Researcher: The target is the coat protein from Fiersviridae: MSQQADITLNTVVYSSGGTSNGVTVWWNRAAGFAAGFSKLWQTFTQPKTGTQLKLVYQIELPTVATVDTNQFAAGDLMRTSTVQVSAFLAEGSTAAERTDLYLRLKDLVATVAFQAAFKDLNPVYG

The starting minibinder is: DDDEEDKEDQLKFKIALLEIIFQEIQENIENGGSEEAFKELVEMFIFESKQLIKFLQEMKEEQQ

The predicted pose of the binder on its target:
């Protein structure tokens, strides 16, 4: 078990929030108000059934209004987007097997196909 | 089953977030922190409590 440290994602620092109820939390509070805070959280559990370990990381990114609109004052939360990584890692897997899977995940998110689907909402077809 | 475990994880996160904010409020009071920091923590707690309430209402509706 490792000590929590701050994490930087795309130049944004997520400060360590601690662990409670089996969840480790980081957050970025640069927005100056609660609605604009971005969160990163982690769980690492064994599901009730099966022989796998479940690792979850989730990023929650709010979008706040920057100007007054019909529905929102400047600074109000308009929407939140989330990204979740859920991994089910076999209990008997080796570090080499898990490293290989991690590297494939890293390569997947770097592909043109994934970026087009994610950034441009333009998924591929077969 | 996978849907239920994901919702369980989301609930655990929302509860943990409130517990962490509450602990920071208590530390601010105990250690004589600034009024500005206290107000920020209270706003955080109120906002995140509303998110938890919304989440619980969604879970209740899905069980109907």
């Amino acid at each position: 078990m490792s000590q929590q440290a701050d994490i930087t994602l795309n130049t944004v620092v997520y400060s360590s929030g601690g662990t409670s109820n089996g969840v480790t939390v980081w957050w970025n509070r640069a927005a100056g108000f609660a609605a604009g805070f971005s969160k990163l959280w982690q769980t690492f559990t064994q599901p009730k059934t099966g022989t796998q370990l479940k690792l979850v990381y989730q990023i929650e990114l709010p979008t706040v209004a920057t100007v007054d609109t019909n529905q929102f004052a400047a600074g109000d939360l308009m929407r939140t987007s989330t990204v979740q990584v859920s991994a089910f890692l076999a209990e008997g897997s080796t570090a080499a097997e898990r490293t290989d899977l991690y590297l494939r995940l890293k390569d997947l998110v770097a592909t043109v196909a994934f970026q087009a689907a994610f950034k441009d909402l333009n998924p591929v077809y077969g | 089953d996978d849907d239920e475990e994901d919702k369980e994880d989301q609930l655990k996160f929302k509860i943990a977030l409130l517990e962490i904010i509450f602990q920071e409020i208590q530390e601010n009071i105990e250690n004589g922190g600034s009024e500005e920091a206290f107000k920020e923590l209270v706003e955080m707690f109120i906002f995140e409590s509303k998110q938890l309430i919304k989440f619980l209402q969604e879970m209740k509706e899905e069980q109907q």

Modeller: All structures and outcomes here are computed predictions, untested by experiment.

Researcher: The first mutant is I15->N, at a binder position with no steady target contact. What happens?

Modeller: Predicted affinity is about the same. Asparagine makes no steady contact either, and the starting sequence remains the working design.

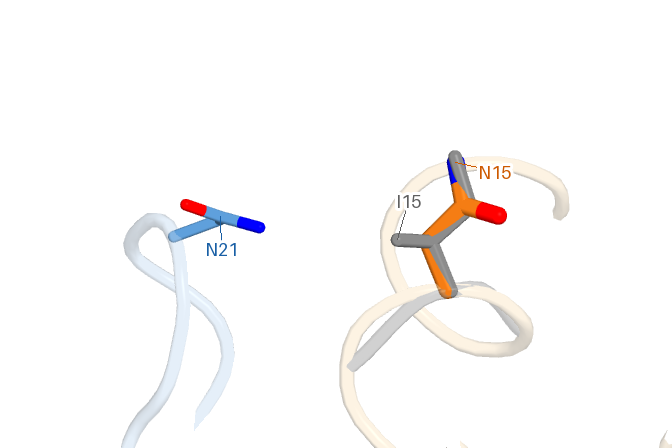
I15->N near target N21, with the old side chain gray, the new one orange and target residues blue. Dashes in these pictures mark polar contacts in a single prediction; some don't hold up in repeat predictions, and the text doesn't count them.

Researcher: And E40->T, where the binder's second helix grazes target F37?

Modeller: Computed binding holds level. Threonine packs against target F37, while binder F47 loses target A34. The mutation is not kept.

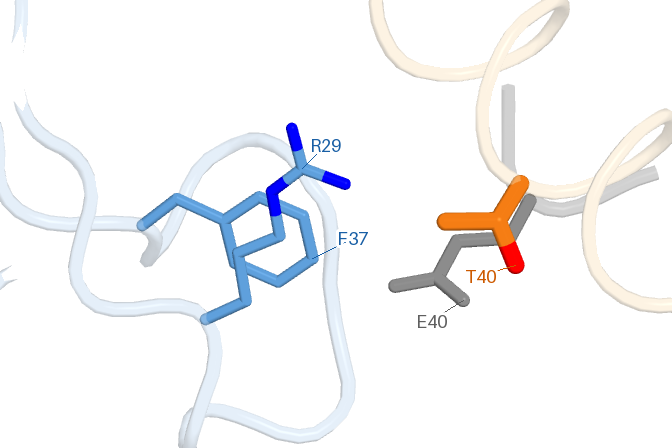
E40->T beside target R29 and F37.

Researcher: What about E5->D + A16->G + S49->A? E5 brushes target P47, K48 and K54, A16 rests on target S20 and V23, and S49 has no steady partner.

Modeller: The modelled interaction gets weaker, so these are dropped. Glycine hardly reaches alanine's partners, and binder F13 loses target V23 and V25. The missing methyl may loosen the fit, though its effect is not isolated.

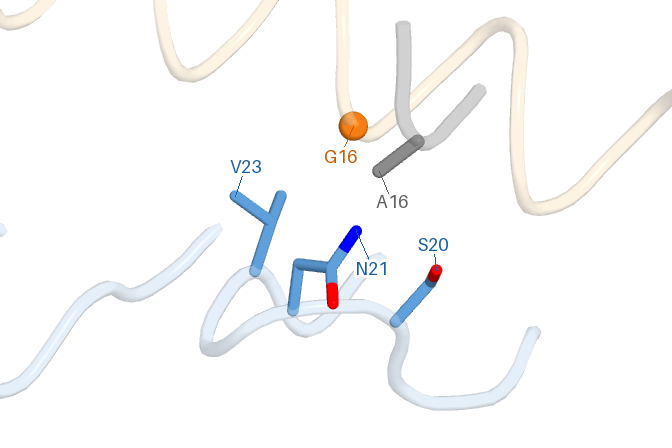
A16->G with target S20, N21 and V23.

Researcher: Then A16->H + E19->Q? E19 hydrogen-bonds to target S20, which the alanine also touches.

Modeller: That pair is expected to hurt and is discarded. Glutamine keeps the bond and histidine meets target N21 and V23, but binder F13 loses target V25 and E60. Perhaps the bulkier histidine shifts the helix.

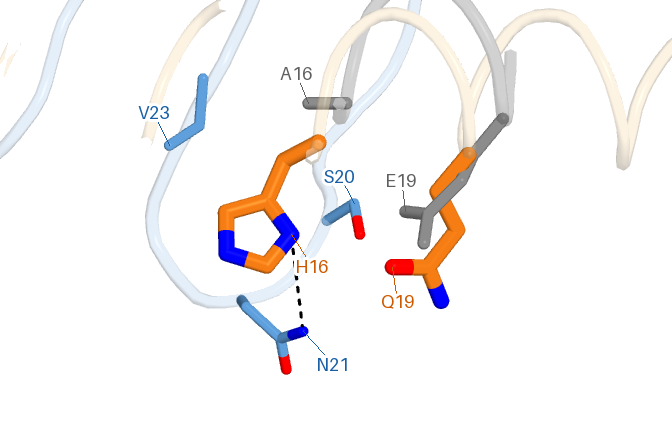
A16->H + E19->Q with target S20, N21 and V23.

Researcher: How does F13->L + I15->Q + F47->I fare? F13 lies against target V23, V25, K39, W41 and E60, and F47 against target A34, A35 and L77.

Modeller: Predicted affinity is far lower, and the mutant is rejected. No reliable binding arrangement emerges. Losing both aromatic rings plausibly removes important packing, but the blame cannot be divided.

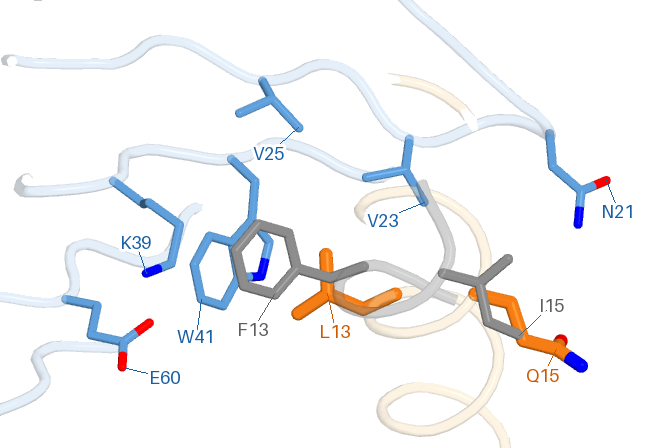
F13->L + I15->Q with target N21, V23, V25, K39, W41 and E60.

Researcher: And F13->Y alone, among those same neighbours?

Modeller: Computed binding goes up, making this the working design. The ring keeps most of its packing and gains a hydrogen bond to target E60. The added hydroxyl likely suits a hydrophobic patch edged by a carboxylate.

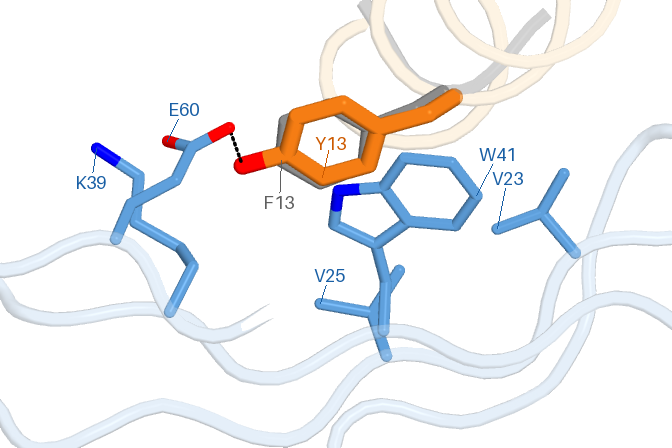
F13->Y with target V23, V25, K39, W41 and E60.

Researcher: Next is E5->D + Q23->E + Q26->E. E5 now rests on target P47, and neither glutamine has a steady contact.

Modeller: Predicted affinity hardly moves, so none is kept. Aspartate only skims target P47 and K54, and the glutamates find no partners, suggesting peripheral positions.

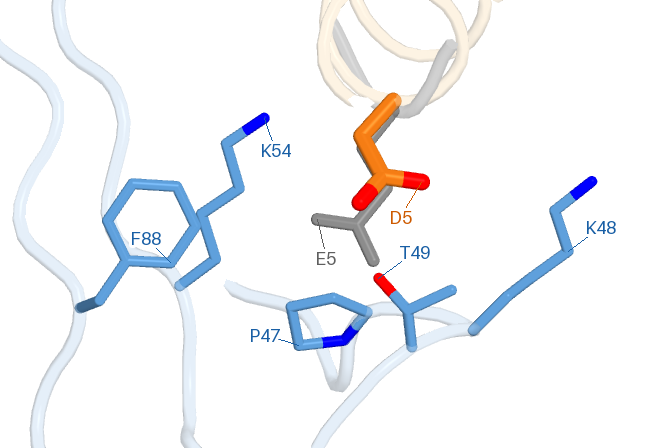
E5->D near target P47, K48 and K54.

Researcher: What of D6->E + I20->E + E48->K? D6 hydrogen-bonds to target Q84, I20 covers target G17, S20, V25 and W27, and E48 forms a salt bridge with target K39.

Modeller: Computed binding goes down sharply, with no dependable placement, and the set is dropped. A charge on a hydrophobic patch and a lysine facing another lysine are both plausible causes.

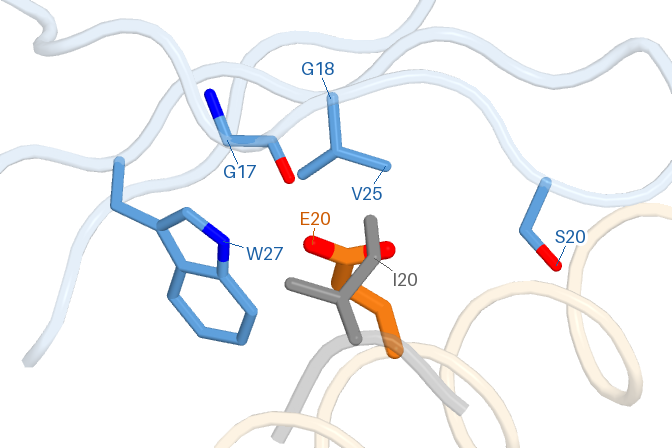
I20->E with target G17, S20, V25 and W27.

Researcher: E19->D shortens the side chain bonded to target S20. Does that matter?

Modeller: The modelled interaction is about as strong. Aspartate preserves the hydrogen bond and packs against that serine, so either length seems adequate. E19 stays.

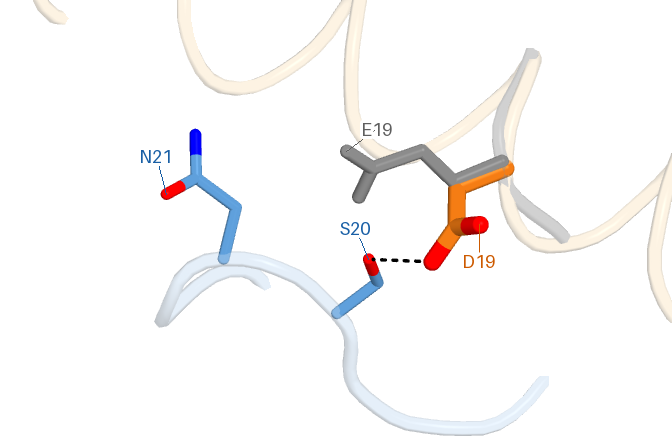
E19->D beside target S20 and N21.

Researcher: And I20->L + A37->E? I20 sits on the patch around target V25, while A37 has no steady contact.

Modeller: Predicted affinity is higher, and both enter the working design. Leucine keeps isoleucine's partners and adds target G18 and T19. Binder E37 takes over the salt bridge to target R29 from binder E24. Broader packing, the new pairing or both could be responsible.

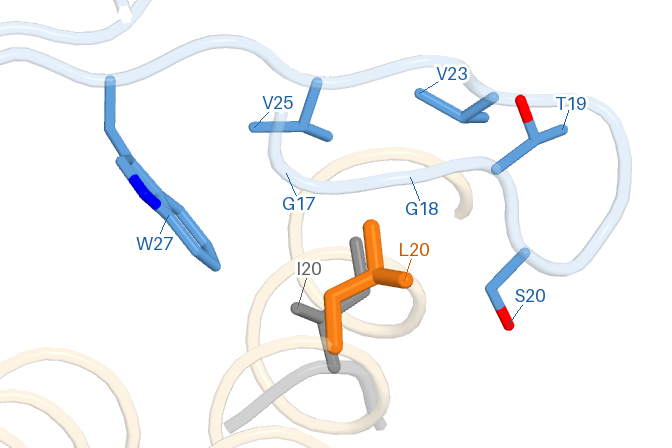
I20->L with target G17, G18, T19, S20, V25 and W27.

Researcher: What about K12->A + I15->T? K12 lightly touches target N21, V23, T43 and T45, and I15 has no regular partner.

Modeller: Computed binding is essentially unchanged, and neither is adopted. Alanine just grazes target V23, so the lysine's contacts probably contribute little.

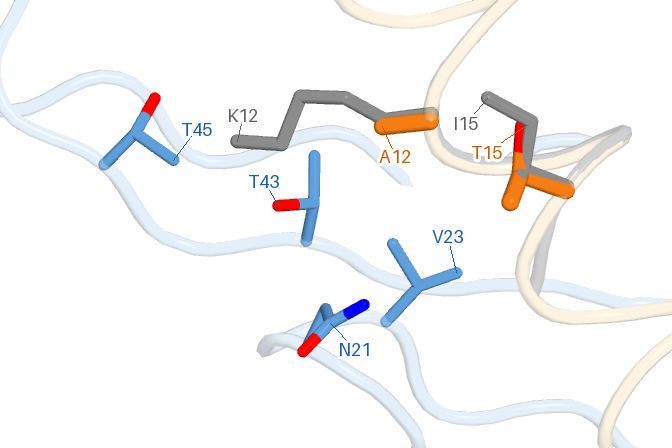
K12->A + I15->T near target N21, V23, T43 and T45.

Researcher: And E5->F, replacing the glutamate against target P47?

Modeller: It is expected to make little difference. The ring finds no lasting contact, and E5 stays.

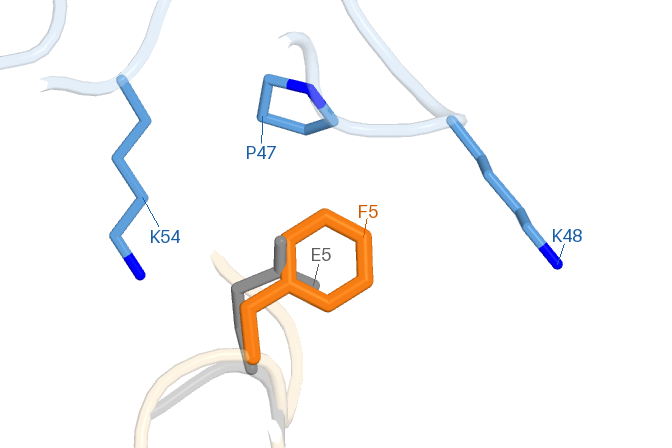
E5->F near target P47, K48 and K54.

Researcher: L41->Q changes a residue that only brushes target R29. What follows?

Modeller: The modelled interaction gets weaker, so L41 stays. Glutamine has no steady target contact, and target R29 switches from binder E37 back to E24. Leucine may support the binder's own helix packing, but the contacts do not settle this.

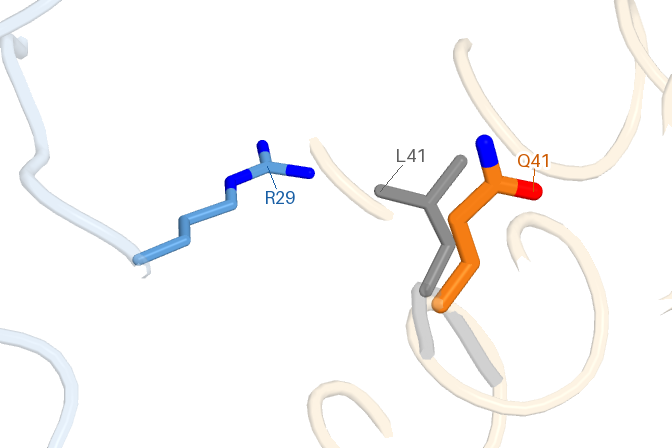
L41->Q near target R29.

Researcher: How about E5->R + E43->R? E5 touches target P47, and E43 skims target A34.

Modeller: Predicted affinity is lower, and both are dropped. R5 lies close to target K54, while R43 still skims the alanine. Repulsion from that lysine is a reasonable guess, since aspartate and phenylalanine are tolerated at position 5, but R43 may contribute.

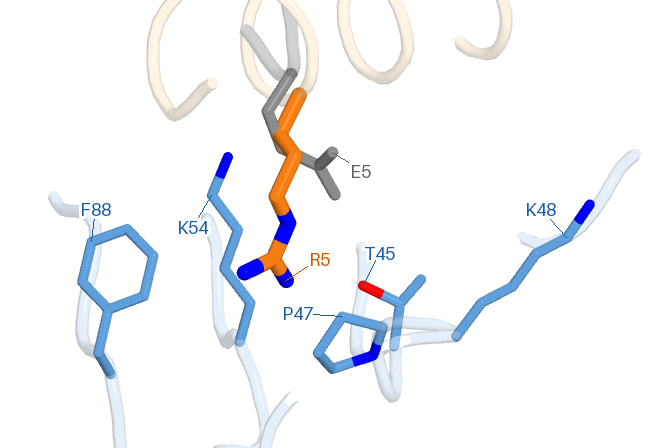
E5->R near target P47, K48 and K54.

Researcher: And Y13->F + A16->G? Y13 bonds to target E60, and A16 sits against target S20 and V23.

Modeller: This is expected to hurt greatly and is not kept. The hydrogen bond disappears, glycine makes only faint contact, and binder L20 loses target G17 and W27. Removing both hydroxyl and methyl probably unsettles the first helix.

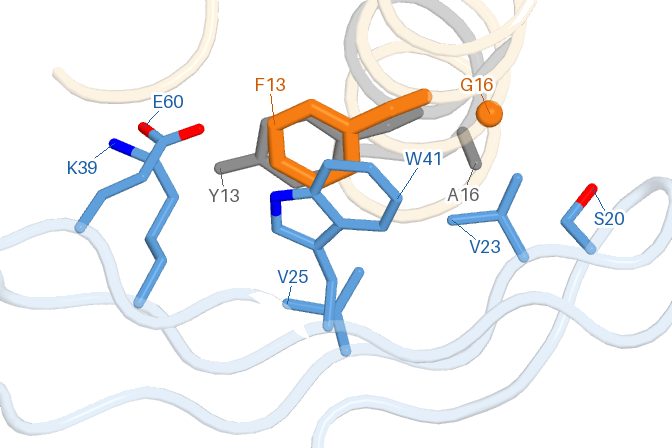
Y13->F + A16->G with target S20, V23, W41 and E60.

Researcher: What does E24->R + E40->W + E48->D do? E24 lies on target W27, E40 pairs with target R29 and touches target F37, and E48 pairs with target K39.

Modeller: The modelled interaction gets stronger, and all three join the working design. R24 stays on target W27 and hydrogen-bonds to the backbone of target S16. W40 packs against target R29 and F37, and D48 retains its salt bridge. The new bond and broad indole surface may outweigh the lost salt bridges to target R29, though no mutation can be credited alone.

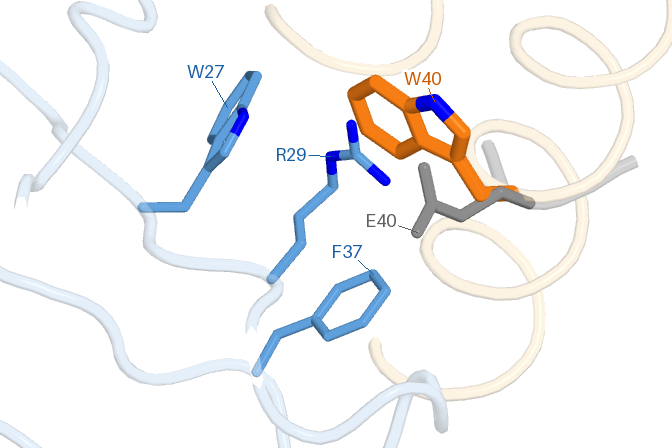
E40->W with target W27, R29 and F37.

Researcher: Then D9->M + I21->V? D9 forms a salt bridge with target K54, and I21 just reaches target W27.

Modeller: Computed binding stays similar, so neither is retained. Methionine lies against target W41 and V56, and valine against target W27. New packing may offset the lost charge pair.

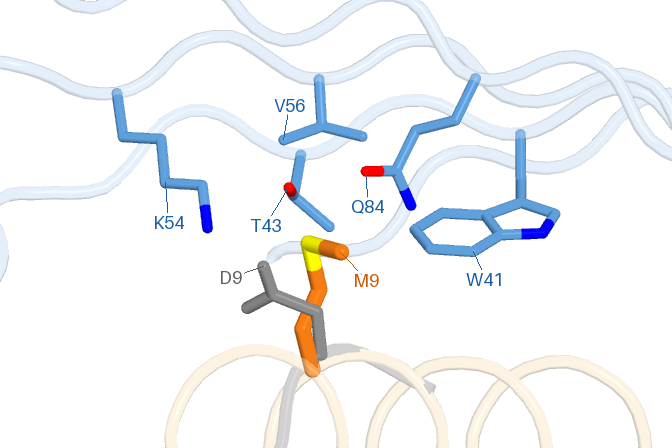
D9->M with target W41, K54 and V56.

Researcher: And Y13->L + M44->V? Y13 spans target V23, V25, K39, W41 and E60, while M44 contacts target W27 and F37.

Modeller: Predicted affinity is much lower, and the pair is rejected. Leucine keeps only target V23 and W41, and valine trades target W27 for A34. Both mutants containing L13 fare badly, suggesting the ring matters, although neither isolates it.

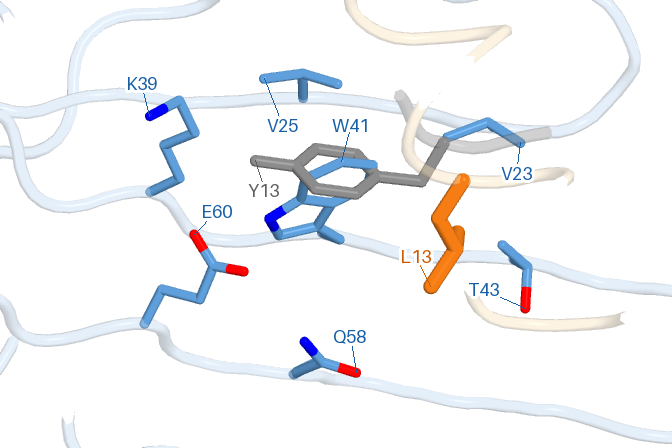
Y13->L with target V23, V25, K39, W41 and E60.

Researcher: Which design comes out best overall?

Modeller: The working design with F13->Y + I20->L + E24->R + A37->E + E40->W + E48->D, whose predicted affinity is far higher than at the start: DDDEEDKEDQLKYKIALLELIFQRIQENIENGGSEEEFKWLVEMFIFDSKQLIKFLQEMKEEQQ

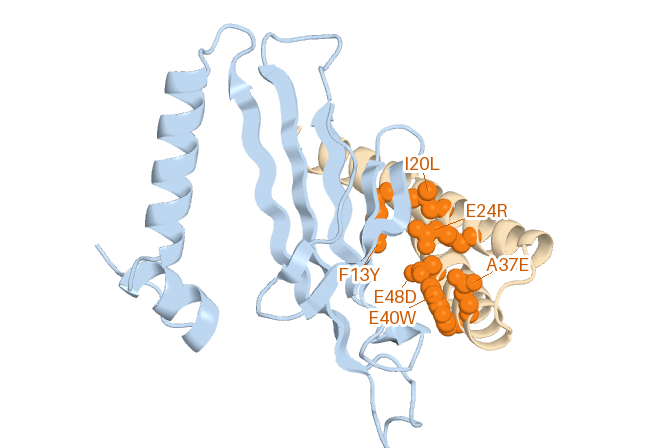
The final complex, with the target pale blue, the binder pale orange and changed side chains as orange spheres.

Researcher: What does this target want from a binder?

Modeller: The predictions favor a first helix fitted closely to the target's strands. The clearest preference is tyrosine at binder position 13, packing near target W41 and bonding to target E60. Alanine at 16 and a hydrophobic leucine at 20 appear to complete that face, with arginine at 24 reaching the target backbone.

On the second helix, they favor large hydrophobic side chains at 40, 44 and 47, around target W27, F37 and A34, and an acid at 48 facing target K39. These preferences, like those at 16, 20 and 24, rest on combined mutations.

Positions 12 and 15 appear tolerant. The predictions argue against glutamine at 41 and, less directly, against leucine at 13, glycine or histidine at 16, an acid at 20, and positive charges facing target K39 or K54.